Side-chain swaps in a nanobody against a DUF2147 protein

A tyrosine on one of the target's strands stands out at this site, with several nanobody side chains gathered around it. The target is a DUF2147 domain-containing protein from Bacteroidota, and the binder is a 114-residue nanobody.

Target sequence: MYKVLFSFLLMLVSMAGFSQNTKDPIIGKWTDDAQDRTIEFVAQGDHFNAVILKAKDGSLVGKTQISGLQKNGSDAYKNGTIYVIKQGKTASCTAKINGNNQLVITGKMGFFSKSQTWTRTK

Starting nanobody: QVQLVESGGGLVQVGGSLRLSCVVSGSTFSSSNVGWYRQAPGKRREMVADILPDGDKFYAGSVKGRFTISRDNAKKTSYLQMNNVKPEDTGVYYCRLRSRRSYWGQGTQVTVSS

Predicted complex (target, then binder):
Amino acid sequence: MYKVLFSFLLMLVSMAGFSQNTKDPIIGKWTDDAQDRTIEFVAQGDHFNAVILKAKDGSLVGKTQISGLQKNGSDAYKNGTIYVIKQGKTASCTAKINGNNQLVITGKMGFFSKSQTWTRTK
Amino acid sequence: QVQLVESGGGLVQVGGSLRLSCVVSGSTFSSSNVGWYRQAPGKRREMVADILPDGDKFYAGSVKGRFTISRDNAKKTSYLQMNNVKPEDTGVYYCRLRSRRSYWGQGTQVTVSS
Repeated sequence: MYKVLFSFLLMLVSMAGFSQNTKDPIIGKWTDDAQDRTIEFVAQGDHFNAVILKAKDGSLVGKTQISGLQKNGSDAYKNGTIYVIKQGKTASCTAKINGNNQLVITGKMGFFSKSQTWTRTK
Repeated sequence: QVQLVESGGGLVQVGGSLRLSCVVSGSTFSSSNVGWYRQAPGKRREMVADILPDGDKFYAGSVKGRFTISRDNAKKTSYLQMNNVKPEDTGVYYCRLRSRRSYWGQGTQVTVSS
């Protein structure tokens, strides 16, 4: 609670005038229990990427699952690339956050599309 | 400033081969994604291939098995080898560097003739 805020205020004085409260709702960890998979979104400039933190196939851990998502309104994202790692293929993707804790990622390959729902985790 | 310069485009016969190059200057290359995209007249720009910093390669389904993306980090260059080209491969080919921002080249025309 307040104890952490007091410590970090003193450490960030030189950056306070630059600091933005820009934590986008997509940033953080999301899990798909059906796949036993956890991904973490992080910012890279004006884009968001997701790295695999947990997967049934441990060789996938550390690989990029999604790159290049861009903000498209307050709770939507466009122009992403999803990697189908084992097939060496890509698909375009969009994403939408519903409420605080549900992320729907929709991948498209031609006229085919598939959506996956992810739940926010710690 | 970051510059991306594509080269190697031109006229190629159906079933032929062509190699495109993208030389990058003014940016960190080895830690960036490099992608190739194409745009045919009247169509949206579409992704063709992407190569990640770890060397992993990914392709659109329409080109997988025919095109090969590669990179040479020492030369800050990406290559797109296009084999067994088809009429639908005609378009302007762009490279894209994703670092802290996206950067695009100006494109190189590929025309596949029968």

Numbering is sequential along each chain and follows no antibody scheme. All structures and outcomes here are computed, and none is measured in an assay.

That tyrosine, target Tyr83, starts out in contact with binder Asp50, Leu52 and Phe58 in CDR2 and Arg98 in CDR3. CDR2 also runs alongside target Gly88 to Thr90, while CDR3 reaches target Gln44 and His47. Each candidate is built from, and compared with, the best design so far, called the working design.

1. The R100N swap in CDR3 improves predicted binding. Arg100 only grazes target Gln44, Gly45 and Asp46, whereas Asn100 makes a backbone-to-backbone hydrogen bond with Asp46. Binder Asn33 in CDR1 also gains a hydrogen bond to target Ser67. Asparagine suits tight turns and may help the main chain meet the target's loop. The swap is kept.

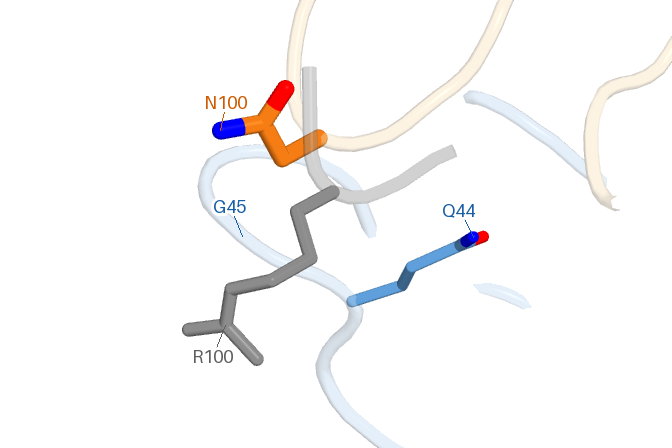
R100N beside target Gln44 and Gly45, with the old side chain gray, the new one orange and target residues blue. These views use one predicted model apiece and draw its polar contacts as dashes; some don't hold up in repeat predictions, and the text doesn't count them.

2. Once Y59D is made in CDR2, the modelled interaction is badly undermined. Tyr59 hydrogen bonds through its backbone to the backbone of target Gly88 and Thr90, but the aspartate candidate cannot be placed reliably. Aspartate is a poor strand former, which may unsettle this strand-like pairing. Tyr59 stays.

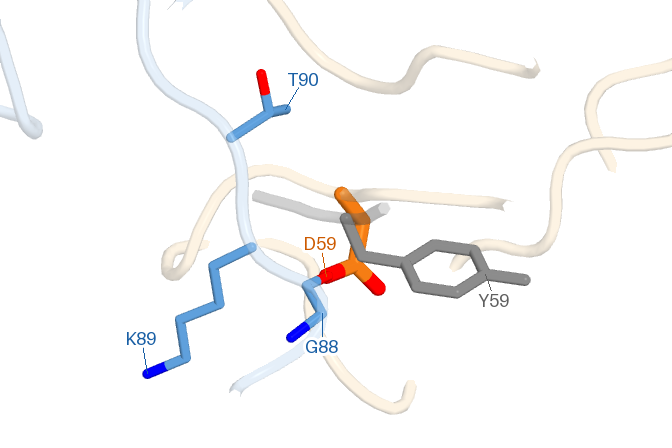
Y59D beside target Gly88, Lys89 and Thr90.

3. The predicted affinity with Y59S exceeds that of the working design. Ser59 makes the same backbone bonds to target Gly88 and Thr90 as tyrosine, so the contacts do not explain the gain. They do show that the pairing needs no aromatic ring here. Ser59 is carried forward.

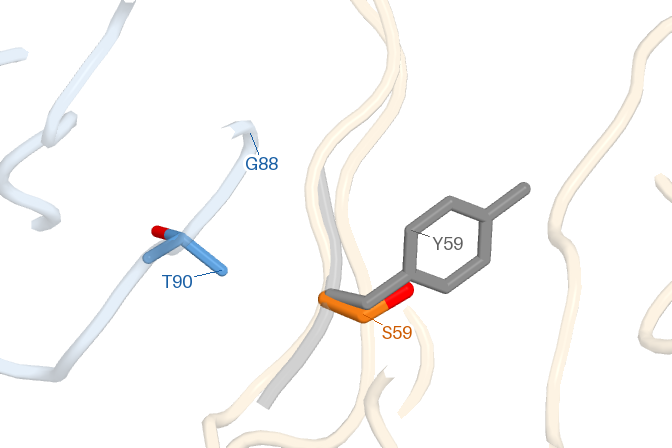
Y59S beside target Gly88 and Thr90.

4. The N100L swap sharply reduces predicted binding. Asn100 rests against target Gly45 and bonds to the backbone of Asp46, while Leu100 merely brushes these residues and Gln44. Binder Ser102 also loses its hydrogen bond to target His47. Leucine, like arginine, seems less able to support the loop shape that brings the backbones together. Asn100 stays.

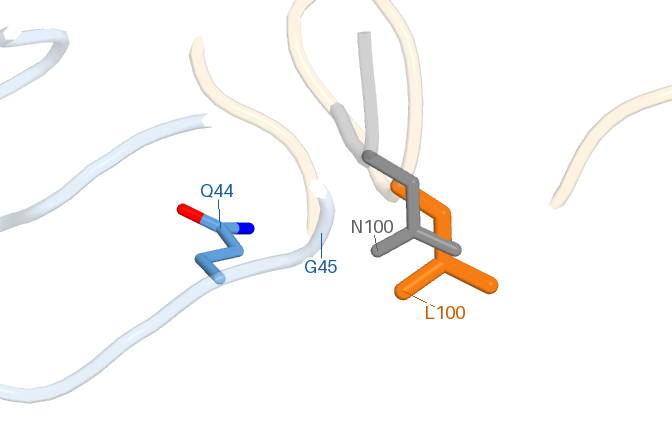
N100L beside target Gln44 and Gly45.

5. With S59I in place, the computed interaction is greatly weakened. Ser59 pairs with the backbone of target Gly88 and Thr90, and the isoleucine candidate has no dependable pose. Bulk alone is an unlikely cause, since tyrosine fits, but branching at the beta carbon may crowd the paired backbones. The swap is dropped.

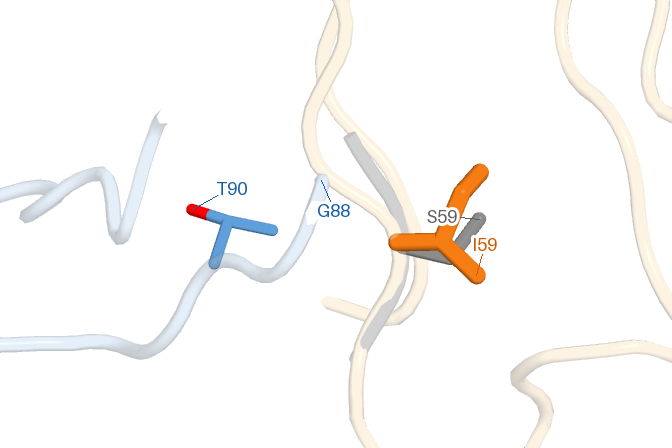
S59I laid onto the earlier design's pose, with target Gly88 and Thr90.

6. The expected affinity with K57H falls far below that of the working design. Lys57 in CDR2 makes only glancing contact with target Gly88, yet histidine leaves the whole complex uncertain. So slight a contact does not explain the loss, and an effect on the shape of CDR2 is only a guess. Lys57 stays.

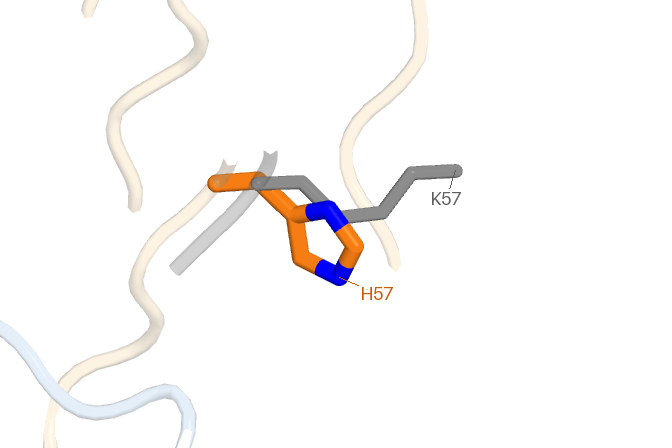
K57H laid onto the earlier design's pose, with no target residue close enough to be drawn.

7. The L52Y swap in CDR2 cuts predicted binding severely. Leu52 lies against target Tyr83, and no trustworthy arrangement emerges with tyrosine in its place. A longer, rigid ring with a polar tip may not fit among the side chains already surrounding Tyr83. Leu52 is retained.

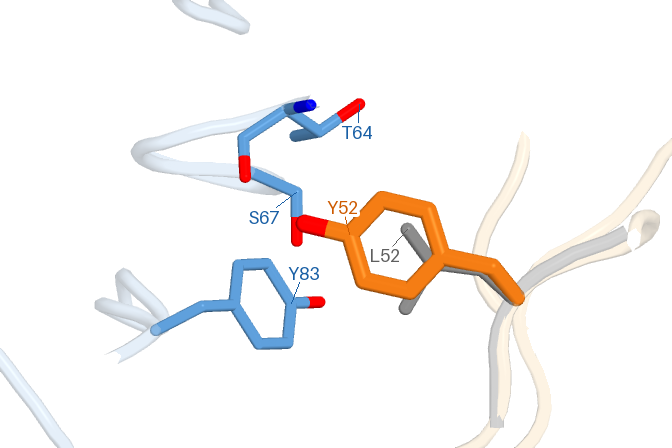
L52Y laid onto the earlier design's pose, with target Thr64, Ser67 and Tyr83.

8. Once S59E is made, the modelled interaction is much weaker. The backbone pairing with target Gly88 and Thr90 gives way to an uncertain placement. Glutamate and aspartate both fare badly here, suggesting that a carboxylate is costly, perhaps because it is partly shielded from water. Ser59 stays.

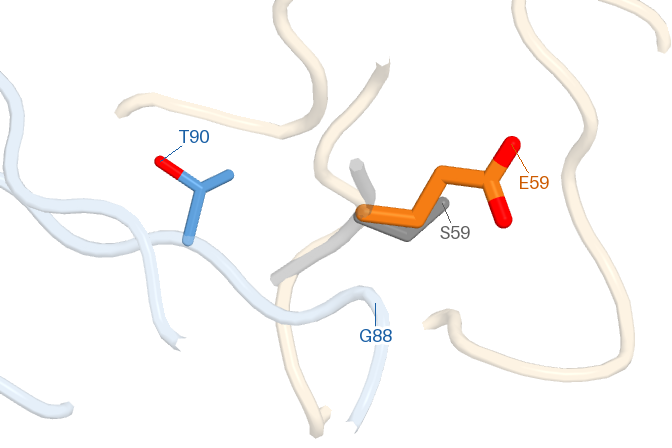
S59E laid onto the earlier design's pose, with target Gly88 and Thr90.

9. The predicted affinity with D50H trails that of the working design by a wide margin. Asp50 in CDR2 both touches and hydrogen bonds to target Tyr83, while the histidine candidate finds no convincing fit. A compact carboxylate is a good acceptor for a tyrosine hydroxyl, and the larger imidazole probably cannot match its geometry. Asp50 stays.

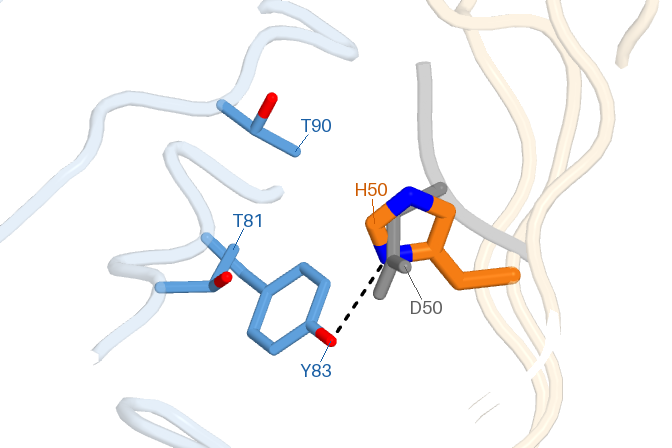
D50H beside target Thr81, Tyr83 and Thr90.

10. Together, R96F and S99D in CDR3 greatly reduce predicted binding. In the working design, Arg96 hydrogen bonds to the backbone of target Asn79, and the backbone of Ser99 bonds to target Gln44. The candidate's pose is too uncertain to read. Phenylalanine cannot supply arginine's side-chain bond and aspartate adds a charge, but either swap could be responsible. Both are dropped.

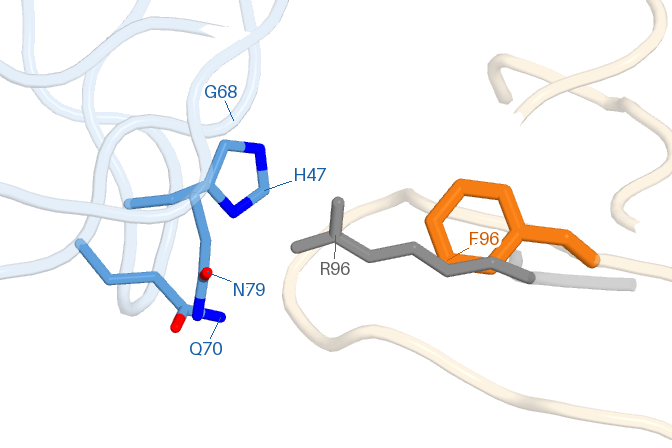
R96F beside target His47, Gly68, Gln70 and Asn79.

11. With S59T made, the computed interaction is severely undermined. Threonine adds just a methyl group to serine, yet the pairing with target Gly88 and Thr90 can no longer be modelled with confidence. Threonine is beta-branched like isoleucine, which supports the idea of crowding near the main chain. Ser59 stays.

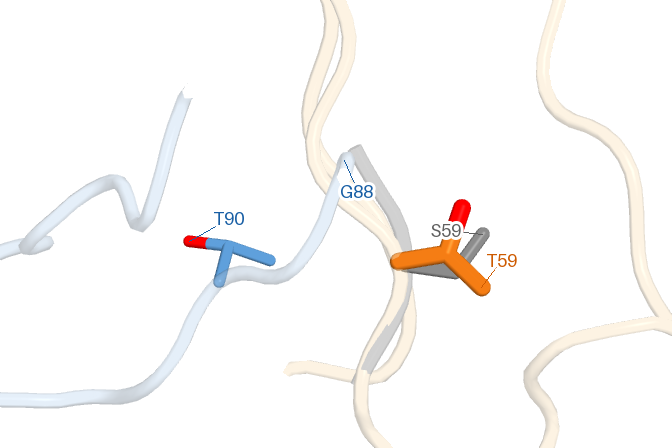
S59T laid onto the earlier design's pose, with target Gly88 and Thr90.

12. The expected affinity with R98Q lags far behind that of the working design. Arg98 in CDR3 leans on target His47 and hydrogen bonds to target Ser67 and Tyr83. The glutamine candidate has no reliable placement. Its shorter side chain may miss those partners while putting a polar amide where arginine offers hydrocarbon. The swap is dropped.

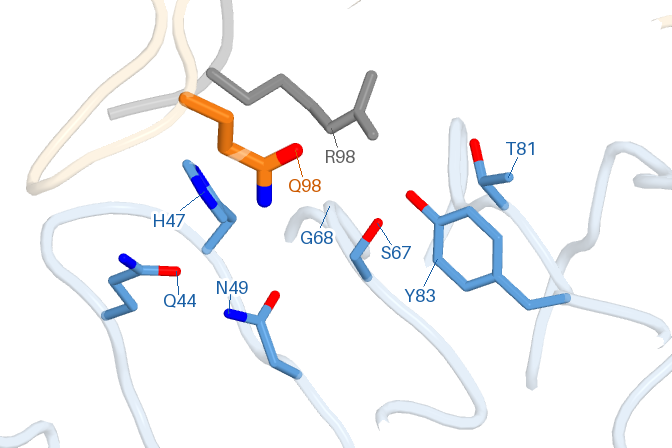
R98Q among target residues including His47, Ser67 and Tyr83.

13. The R98L swap raises predicted binding. Leu98 keeps the packing against target His47 but gives up the hydrogen bonds to Ser67 and Tyr83. Elsewhere, binder Leu52 gains contact with target Thr64, binder Lys64 loses contact with target Gly88, and binder Ser102 loses its bond to His47. Set beside glutamine, this suggests that nonpolar packing matters more here than hydrogen bonding. Leu98 joins the working design.

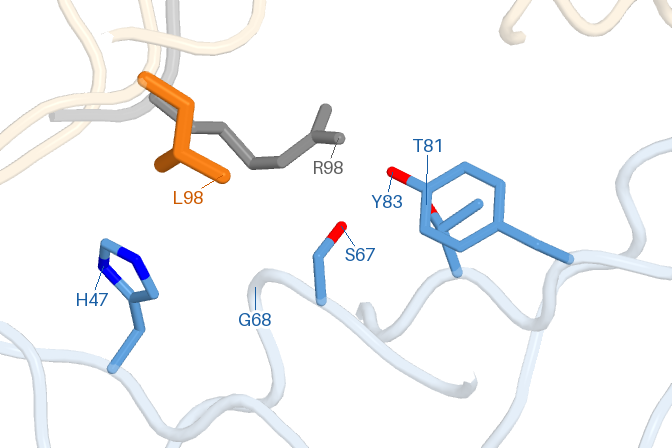
R98L among target residues including His47, Ser67 and Tyr83.

14. Once F58I is made in CDR2, the modelled interaction deteriorates sharply. Phe58 spreads across target Tyr83, Ile85, Gly88, Lys89 and Thr90, and isoleucine yields no credible complex. Being hydrophobic is apparently not enough, and this patch probably needs the reach and flat face of the ring. Phe58 stays.

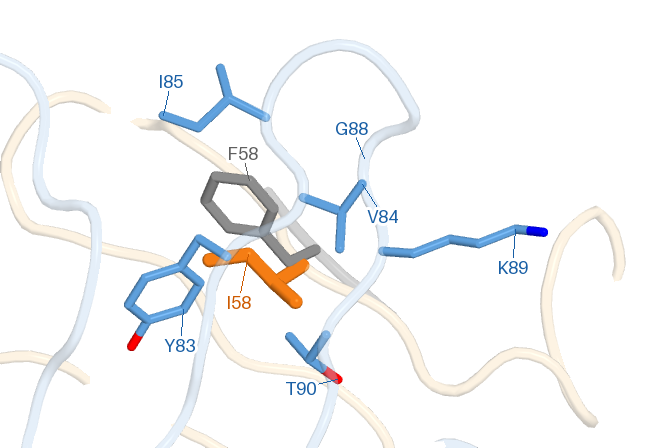
F58I laid onto the earlier design's pose, with target Tyr83 to Ile85 and Gly88 to Thr90.

15. The predicted affinity with L98G falls far short of the working design's. Glycine removes the side chain that sits against target His47, and the nanobody's position becomes uncertain. Lost packing and a looser CDR3 may both contribute, so leucine's advantage seems to involve more than shedding arginine. Leu98 stays.

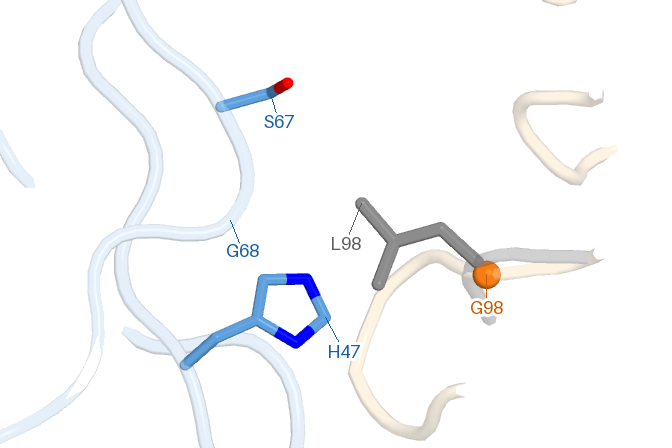
L98G laid onto the earlier design's pose, with target His47, Ser67 and Gly68.

16. Together, S59A and S99F improve predicted binding. Ala59 keeps the backbone pairing with target Gly88 and Thr90, and Phe99 keeps the bond from its backbone to target Gln44. Binder Lys64, in the framework, regains contact with Gly88 and hydrogen bonds to its backbone, while binder Leu52 loses contact with target Thr64. The closer engagement of Gly88 may help, but neither swap can be credited alone. Both are carried forward.

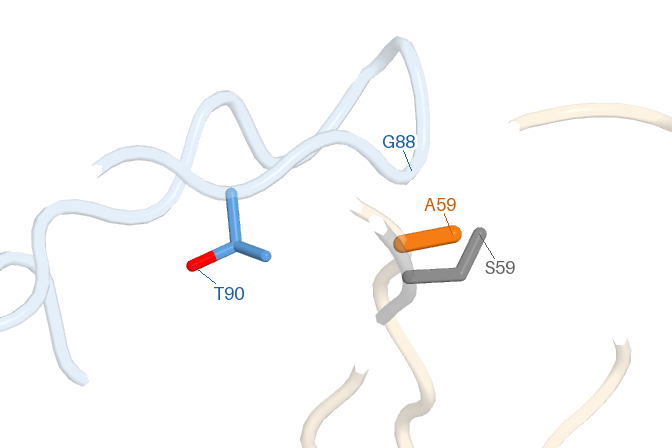
S59A beside target Gly88 and Thr90.

17. With F99G in place, the computed interaction is far weaker. The backbone bond to target Gln44 disappears, and Gly99 only skims Gln44 and His47. Binder Lys64 also loses its hydrogen bond to target Gly88. Serine and phenylalanine both support the Gln44 bond, so glycine's flexibility is a plausible cause. Phe99 stays.

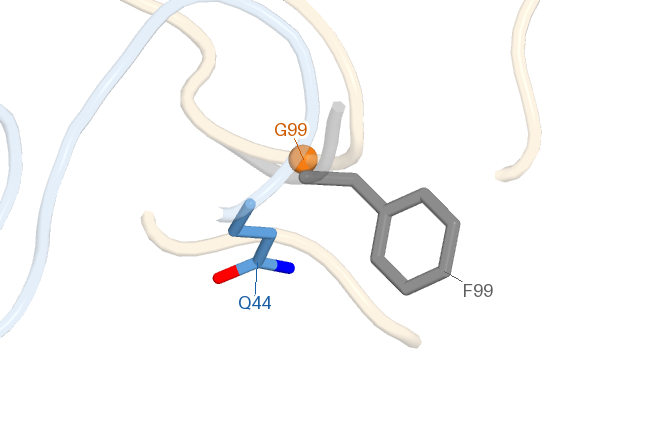
F99G beside target Gln44.

18. The expected affinity with L52F and F99V together is far below that of the working design. Leu52 normally contacts target Tyr83 and the Phe99 backbone bonds to target Gln44, but this candidate cannot be positioned with confidence. A ring at position 52 recalls L52Y, and beta-branched valine could distort CDR3, though the two effects cannot be separated. Neither swap is kept.

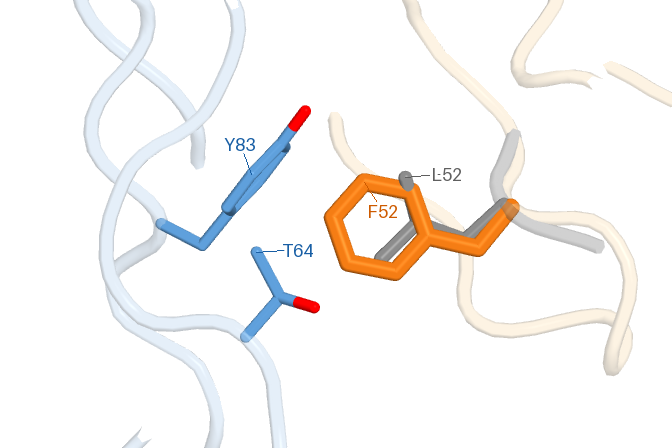
L52F laid onto the earlier design's pose, with target Thr64 and Tyr83.

The best design overall is candidate 16, which differs from the start by Y59A, R98L, S99F and R100N. Its predicted binding is far better than the starting nanobody's, and its interface is modelled with confidence.

Final nanobody: QVQLVESGGGLVQVGGSLRLSCVVSGSTFSSSNVGWYRQAPGKRREMVADILPDGDKFAAGSVKGRFTISRDNAKKTSYLQMNNVKPEDTGVYYCRLLFNRSYWGQGTQVTVSS

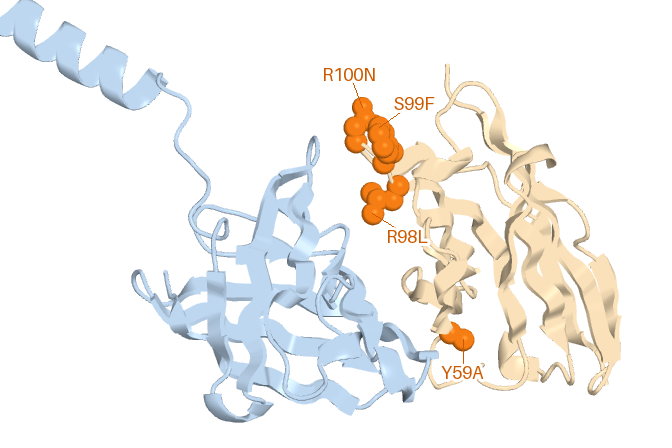
The whole final complex, with the target pale blue, the binder pale orange and the side chains that differ from the start as orange spheres.

The predictions favor a binder that fits closely around target Tyr83, with a compact hydrogen-bond acceptor at Asp50, an aliphatic side chain at Leu52 and an aromatic ring at Phe58. Around this core, binder Met47 lies against target Thr81 and Thr90, binder Asp56 forms a salt bridge with target Lys63, binder Asn33 bonds to target Ser67, and binder Lys64 engages target Gly88 and Lys89. These supporting positions are never swapped, so their preferences are untested.

The predictions also favor residues that let the binder's backbone bond to the target. Position 59 pairs with target Gly88 and Thr90 and does best when small, neutral and unbranched, as serine or alanine. In CDR3, Asn100 meets target Asp46, and position 99 reaches target Gln44 as either serine or phenylalanine. Next to them, position 98 does best with nonpolar leucine against target His47.

They disfavor acidic or beta-branched residues at binder position 59, glycine at 98 or 99, glutamine at 98, leucine at 100, isoleucine at 58, tyrosine at 52 and histidine at 50 or 57. Even where only the backbone bonds to this target, the choice of side chain can change predicted binding greatly.